The target is an ESX-1 secretion-associated protein from Streptomyces.

Target sequence: MTASVQPAATNTFAALIACFSRDLAALLGEEQPGDVTPTGFIDLVERGMHFFGAARVDYLQRAGEELDYAVGHLTDALTITGADQRDRLARARTHLRYALETIR

Starting antibody Fv, numbered sequentially along each chain: VH: QVQLVQSGAEVKKPGASVKVSCKASGYTFTYPYANWVRQAPRQGLEWMGMINPANGETRYAQKFKDRVTMTRDTSTSTVYMELSSLRSEDTAVYYCARRLLYRPGGGLDYWGQGTLVTVSS VL: DIVMTQTPLSLSVTPGQPASISCRSSESLVLPHGFNYLYWYLHKPGQPPQLLIYLADDRVSGVPDRFSGSGSGTDFTLKISRVEAEDVGVYYCMQARQYPYTFGGGTKVEIK

Predicted complex (target, then binder):
């Protein structure tokens, strides 16, 4: 990750949920989520992590590994606020984006 | 309190096999890859291979491919590494290590205490 | 296999002084998203190796902030801003960009 911690103003749980939950649920073959909470979103990413991490194909395993990093950052973000929370969420966004792009 | 507890030290003759166990606790056993790393006397660390405990799939370093077998028992949360056709240069401390649960990509965050295997006549 | 080269082989440091360890890889460790799959470990006598830094620059929770990692591509550095007696041991870099995972040869850090 770059040294800059000037994340986009939209690096919030709500923004990440809006950006990623539908695509990830679809990739897992799950029903489209309704209202998703931060903990519900972390659970969804963790399911993706396990599903793709167990795959026999290297690029899917890599995607699972990236989702694992995202779960770690998202989990840390639950208990902090302010700039530190935004930094964790920015890192999570990068891992999520890369994972989903890798799976496609 | 992640723990990886390995079986005790072993003394073997050349040509024999050794099977080292590593019992995991404090985390979801079937997700993180279990890895084996060894260190011979006065040598650095050497990655031997890994096993996916969920499905038993393995990857071995080429150096060990023909002599190493890694297995797991999900009912006891235990992984095993067996090295056959032992030579004196296989004398080493053997470590099991897990990948960091929420930070994958080979970050080996928790290690067992090590198992000394001595190969001598 | 990716060859990892560490320098120096050993380092004798006055307590409280900084230390710097270099690790160079034979191939780039960065992927398109910008993360470098380079890890730093400390191996103290009688203990298993301890992970200090993952993905080149991110410090493991509980590791003192006097440890920092930097670098990208093929050149990486671990810095200890003020060496303490508990920091004695052999430091290893490891790459996990591709199998097999490979370690550097180690850098022994001692207090003089």
């Amino acid at each position: 990750m770059t040294a800059s911690v000037q994340p986009a103003a939209t690096n919030t749980f709500a923004a990440l949920i809006a950006c990623f939950s539908r695509d990830l649920a679809a990739l897992l073959g799950e029903e489209q989520p309704g209202d998703v909470t931060p903990t519900g979103f972390i659970d969804l990413v963790e399911r993706g992590m396990h599903f793709f991490g167990a795959a026999r194909v290297d690029y899917l395993q890599r995607a699972g590994e990236e989702l694992d990093y995202a779960v770690g950052h998202l989990t840390d973000a639950l208990t902090i606020t302010g700039a530190d929370q935004r930094d964790r969420l920015a890192r999570a966004r990068t891992h999520l984006r890369y994972a989903l792009e890798t799976i496609r | 309190q992640v723990q990886l507890v390995q079986s005790g030290a072993e003394v073997k003759k050349p040509g024999a096999s050794v099977k080292v166990s590593c019992k995991a606790s404090g985390y979801t056993f079937t997700y993180p890859y279990a890895n084996w790393v060894r260190q011979a006397p006065r040598q650095g660390l050497e990655w031997m291979g890994m096993i996916n405990p969920a499905n038993g799939e393995t990857r071995y370093a080429q150096k060990f491919k023909d002599r190493v077998t890694m297995t797991r028992d999900t009912s006891t949360s235990t992984v095993y590494m067996e090295l056959s056709s032992l030579r004196s240069e296989d004398t080493a401390v053997y470590y099991c290590a897990r990948r960091l649960l929420y930070r994958p990509g080979g970050g080996l965050d928790y290690w067992g205490q090590g198992t000394l295997v001595t190969v001598s006549s | 296999d990716i060859v990892m080269t560490q320098t120096p082989l050993s380092l004798s440091v006055t307590p409280g002084q900084p230390a710097s360890i270099s690790c160079r890889s034979s191939e780039s460790l960065v992927l398109p998203h910008g993360f470098n799959y380079l890890y730093w470990y400390l191996h103290k006598p009688g203990q298993p190796p301890q992970l200090l830094i993952y993905l080149a620059d991110d410090r493991v929770s509980g590791v003192p902030d006097r440890f920092s990692g930097s670098g990208s591509g093929t050149d990486f550095t671990l810095k200890i801003s003020r060496v303490e007696a508990e920091d004695v041991g052999v430091y290893y870099c490891m790459q996990a960009r591709q199998y097999p995972y490979t370690f550097g040869g180690g850098t022994k850090v001692e207090i003089k």

All structures and binding effects here are computed predictions, with no experimental measurements behind them.

## Variant 1

How does heavy-chain L100->R, in CDR-H3, compare with the starting design?

Result: Predicted affinity falls. The leucine only grazes target D68, and with arginine the complex cannot be modelled reliably, so the contacts leave the decline unexplained.

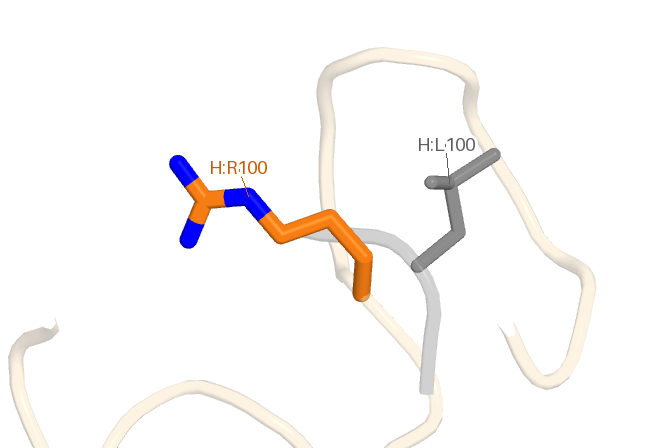
Heavy-chain L100->R, with the old side chain gray and the new one orange; target residues, blue in close-ups, are too distant to appear here. Here and below, any dashes link polar atoms that lie close in one sampled model; some don't hold up in repeat predictions, and the text doesn't count them.

## Variant 2

What follows from light-chain A96->V in CDR-L3?

Result: The modelled interface improves greatly, making this the best design so far. Alanine lightly touches target R62, whereas valine brushes target Y69. Elsewhere, heavy-chain N52 gains a hydrogen bond to the backbone of target G53. With so little direct contact, the branched side chain may help by adjusting how the antibody sits.

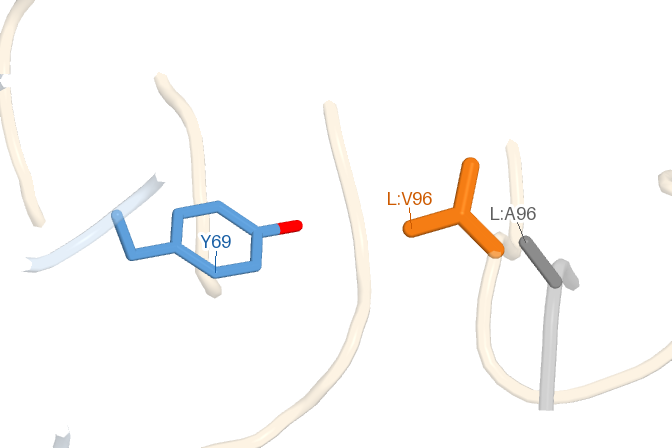
Light-chain A96->V beside target Y69.

## Variant 3

What happens with heavy-chain L101->D in CDR-H3?

Result: This variant is a poorer predicted binder, so leucine stays. Leucine rests against target D68 and V71, while aspartate hardly reaches D68. Heavy-chain Y102 gains a backbone hydrogen bond to target D68, but heavy-chain Y31 loses contact with target M49. A negative charge probably suits this acidic neighbourhood poorly.

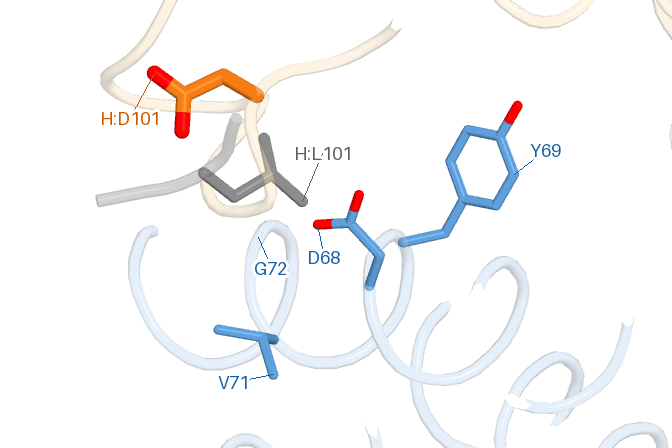
Heavy-chain L101->D with target D68, Y69, V71 and G72.

## Variant 4

How does light-chain H33->N, in CDR-L1, fare?

Result: Predicted affinity rises, and the change is carried forward. Asparagine preserves histidine's hydrogen bond to target E66 and its contact with target Y98, giving up contact with target T94. A smaller neutral side chain may fit more comfortably, though no new contact accounts for the gain.

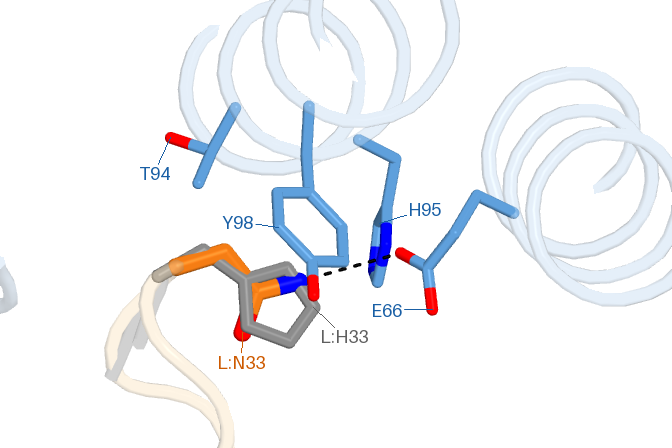
Light-chain H33->N with target E66, T94, H95 and Y98.

## Variant 5

What does light-chain F35->Q do in CDR-L1?

Result: It is predicted to diminish binding sharply and is discarded. Phenylalanine lies against target R91, T94 and H95, while the glutamine variant has no dependable placement. A flexible, polar side chain is probably a poor substitute for a broad ring on this helical surface.

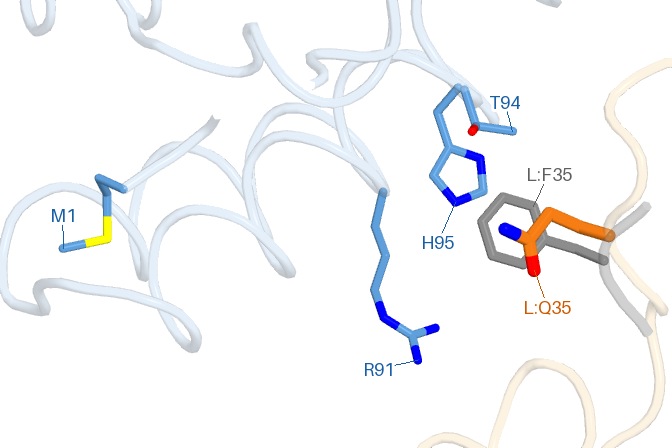
Light-chain F35->Q with target R91, T94 and H95.

## Variant 6

What is the effect of light-chain Y101->R in CDR-L3?

Result: The variant badly underperforms in silico, so the change is not adopted here. Tyrosine makes only marginal contact with target E65. Arginine could in principle pair with that acid, but this variant's binding geometry is uncertain, and the contacts do not explain the loss.

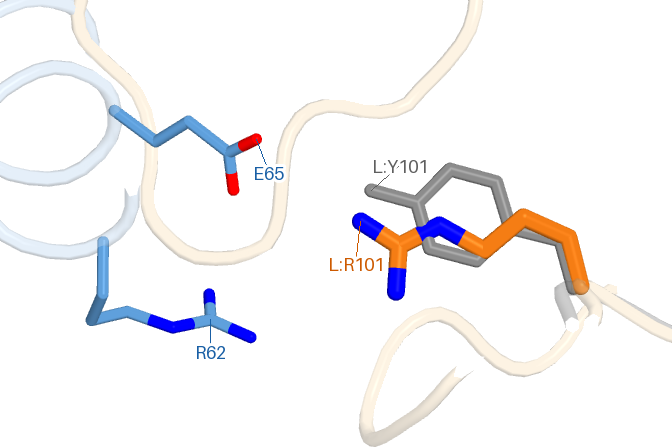
Light-chain Y101->R near target R62 and E65, with the variant laid onto the earlier design's pose.

## Variant 7

How does heavy-chain L100->R behave now that light-chain V96 and N33 are present?

Result: Predicted affinity falls again, and leucine remains. Here leucine has no consistent target contact, while arginine forms a salt bridge with target E46. Meanwhile, heavy-chain E57 loses contact with target R56. Leucine may help shape CDR-H3 in a way that a new charge pair cannot make up for.

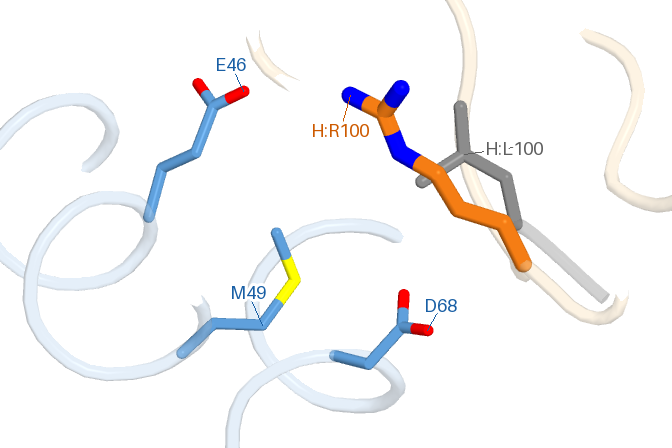
Heavy-chain L100->R with target E46, M49 and D68.

## Variant 8

What comes of light-chain L55->N in CDR-L2?

Result: The variant is a far poorer predicted binder and is set aside. Leucine sits against target Y69, whereas asparagine yields no trustworthy model of the complex. The aromatic ring plausibly favors a nonpolar partner of leucine's shape.

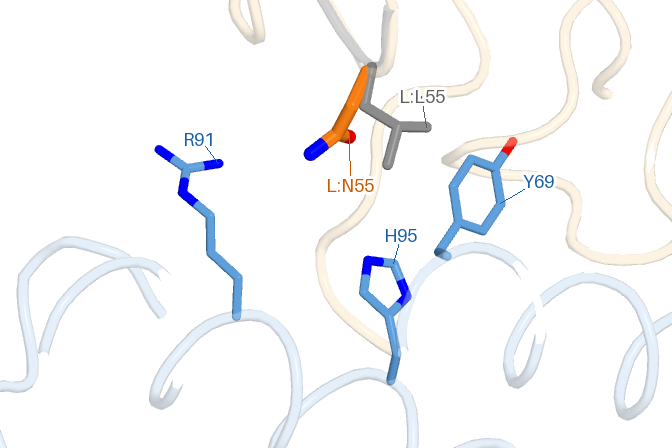
Light-chain L55->N near target Y69, R91 and H95, with the variant laid onto the earlier design's pose.

## Variant 9

How does light-chain F35->T, in CDR-L1, compare with the best design so far?

Result: Predicted affinity falls steeply, so phenylalanine stays. The threonine variant cannot be positioned with confidence. Its short side chain probably cannot cover target R91, T94 and H95 as the ring does, consistent with the glutamine result.

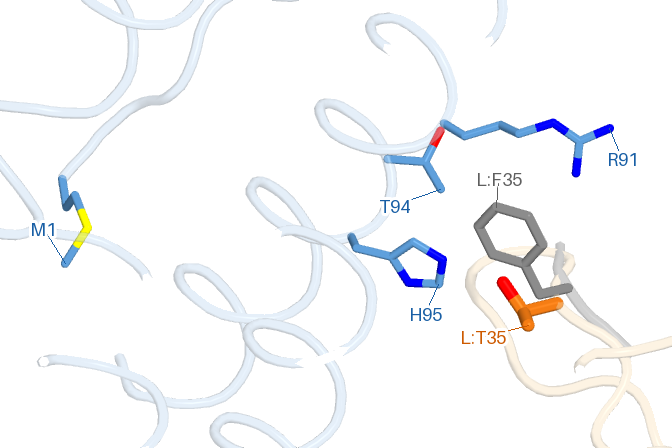
Light-chain F35->T with target R91, T94 and H95.

## Variant 10

What happens with light-chain N33->S in CDR-L1?

Result: Predicted binding is about the same, and asparagine is retained. Serine keeps the contact with target Y98 but lacks the hydrogen bond to target E66. That bond therefore seems dispensable when the side chain is small and neutral.

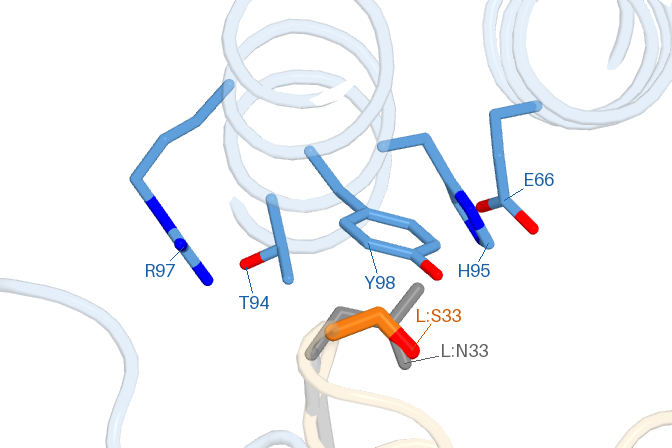
Light-chain N33->S with target E66, T94, H95 and Y98.

## Variant 11

What is the combined effect of heavy-chain E57->Q / heavy-chain L101->G / light-chain Y101->R, in CDR-H2, CDR-H3 and CDR-L3 respectively?

Result: The combination outperforms the best design so far in silico, and all three changes are kept. Heavy-chain position 57 trades contact with target R56 for a hydrogen bond to target Q61. Heavy-chain G101 replaces leucine's packing against target D68 and Y69 with a backbone hydrogen bond to D68. Light-chain R101 forms a salt bridge with target E65, which tyrosine only skims.

No single change can take the credit. The same arginine fares badly alone in variant 6, so its effect seems to depend on its surroundings, perhaps on room or flexibility supplied by glycine.

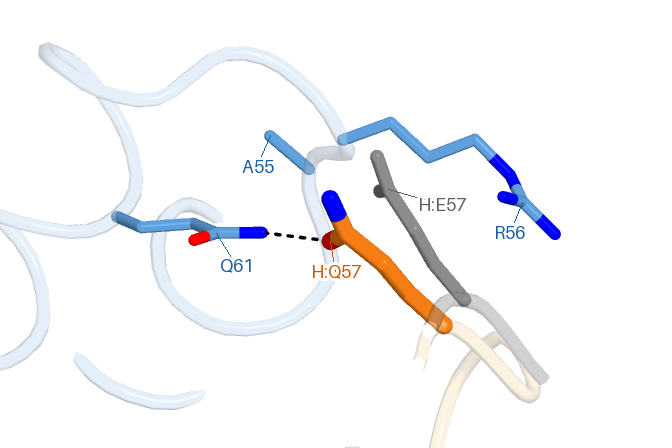
Heavy-chain E57->Q with target A55, R56 and Q61.

## Variant 12

How does light-chain L31->Y, in CDR-L1, fare?

Result: The modelled interface deteriorates, and leucine stays. Both side chains touch target R62 and Y98. However, light-chain Y37 gains packing and a hydrogen bond with target R62, while light-chain R97 loses its backbone hydrogen bond to that residue. The larger ring may push the target arginine into a less favorable arrangement.

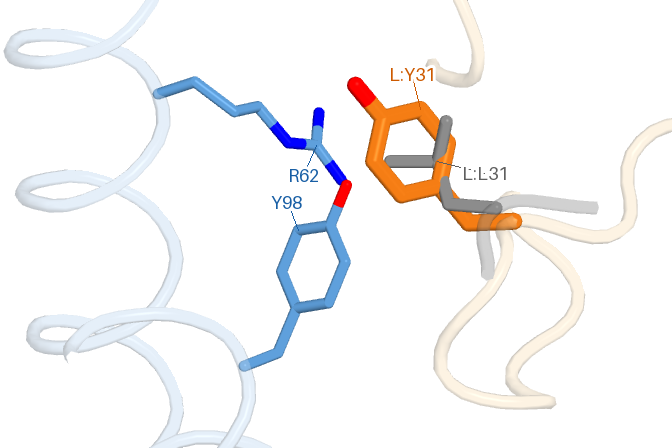
Light-chain L31->Y with target R62 and Y98.

## Variant 13

What does heavy-chain G101->K do in CDR-H3?

Result: Predicted affinity holds roughly steady, so glycine remains. The backbone hydrogen bond to target D68 gives way to lysine's contact with target E46, and heavy-chain R99 gains packing against target D68. These exchanges appear to balance.

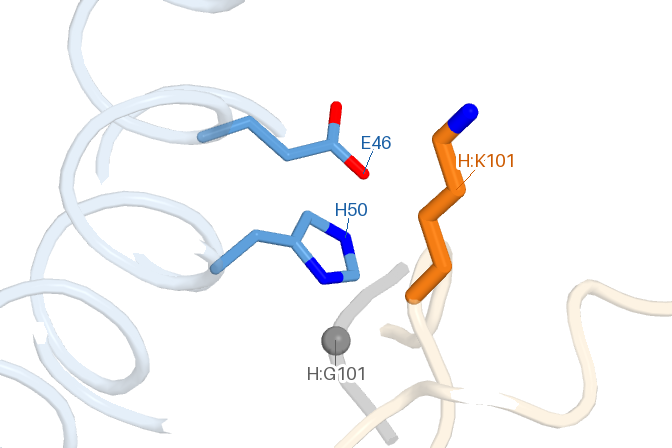
Heavy-chain G101->K near target E46 and H50, with the old binder laid onto the new pose.

## Variant 14

What follows from light-chain N33->D in CDR-L1?

Result: The change is predicted to diminish binding greatly and is dropped. Aspartate still touches target E66 and Y98, but the hydrogen bond to E66 is replaced by a close approach of two negative charges. Light-chain L31 and R97 also lose their interactions with target R62. Since serine forgoes the same bond to target E66 at no clear cost, repulsion is the likelier cause.

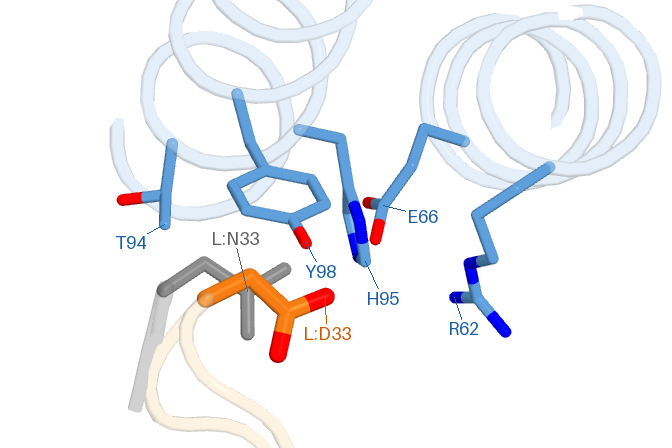
Light-chain N33->D with target R62, E66 and Y98.

## Variant 15

What is the effect of light-chain L55->F in CDR-L2?

Result: The modelled interface deteriorates severely, so leucine is kept. Phenylalanine maintains contact with target Y69 and reaches target H95, while light-chain N33 gains contact with target T94. Yet light-chain Y37 and Y54 both lose their packing against target Y69, and light-chain L31 loses target R62. The extra bulk probably disrupts a closely fitted cluster.

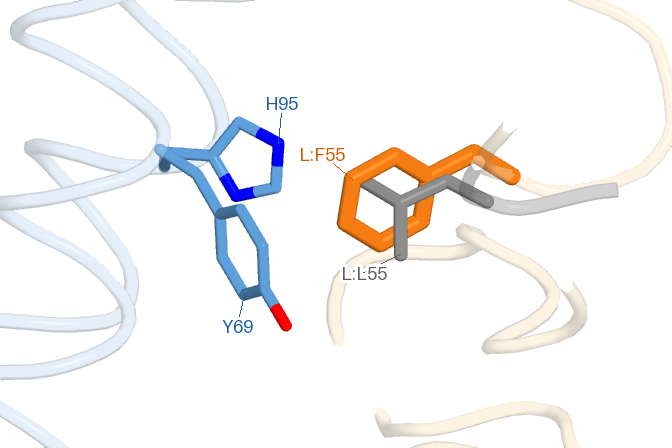
Light-chain L55->F with target Y69 and H95.

## Variant 16

How does light-chain R97->Q, in CDR-L3, compare with the best design so far?

Result: The two are similar predicted binders, and arginine stays. Either residue hydrogen-bonds to target R62 through its backbone, which may explain why the side chain matters little. Light-chain L31 loses contact with target R62 without an evident penalty.

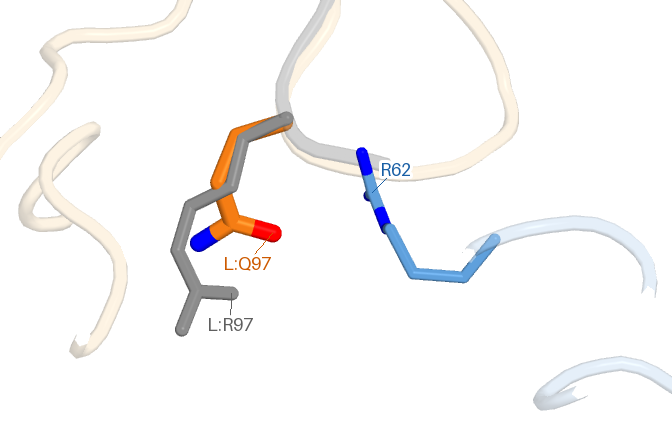
Light-chain R97->Q beside target R62.

## What the target favors

The best design overall is variant 11, a far better predicted binder than the start. It carries heavy-chain E57->Q / L101->G and light-chain H33->N / A96->V / Y101->R.

Final sequence: VH: QVQLVQSGAEVKKPGASVKVSCKASGYTFTYPYANWVRQAPRQGLEWMGMINPANGQTRYAQKFKDRVTMTRDTSTSTVYMELSSLRSEDTAVYYCARRLGYRPGGGLDYWGQGTLVTVSS VL: DIVMTQTPLSLSVTPGQPASISCRSSESLVLPNGFNYLYWYLHKPGQPPQLLIYLADDRVSGVPDRFSGSGSGTDFTLKISRVEAEDVGVYYCMQVRQYPRTFGGGTKVEIK

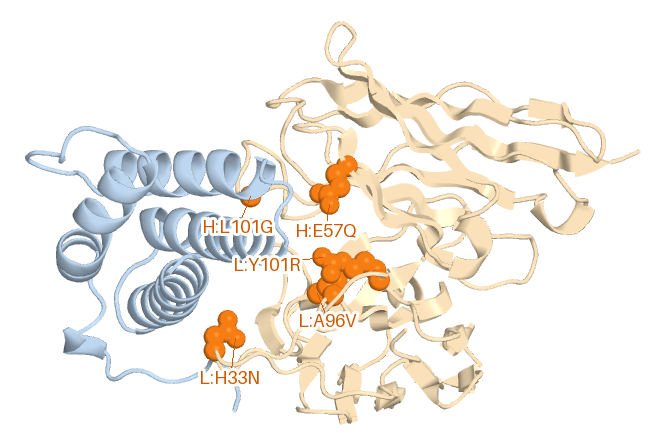
The final complex, with the target pale blue, the binder pale orange and side chains that differ from the start as orange spheres.

The predictions favor closely fitted nonpolar side chains against the target's helices. These include an aromatic ring at light-chain 35 over target R91, T94 and H95, leucine at light-chain 55 against target Y69, and leucine at light-chain 31 against target R62 and Y98. Valine is preferred to alanine at light-chain 96, and light-chain 33 suits a small neutral residue beside target E66.

Complementary charges surround this packing in the model. Heavy-chain R59, R99 and R103 pair with target D58, D68 and E46 respectively, while light-chain D57 and D58 meet the basic patch of target R88 and R91, though no variant tests these pairs directly. Light-chain R101, paired with target E65, is favored in the company of heavy-chain Q57 and G101.

The predictions disfavor aspartate at light-chain 33 or heavy-chain 101, polar replacements at light-chain 35 or 55, bulky rings at light-chain 31 or 55, and arginine at heavy-chain 100.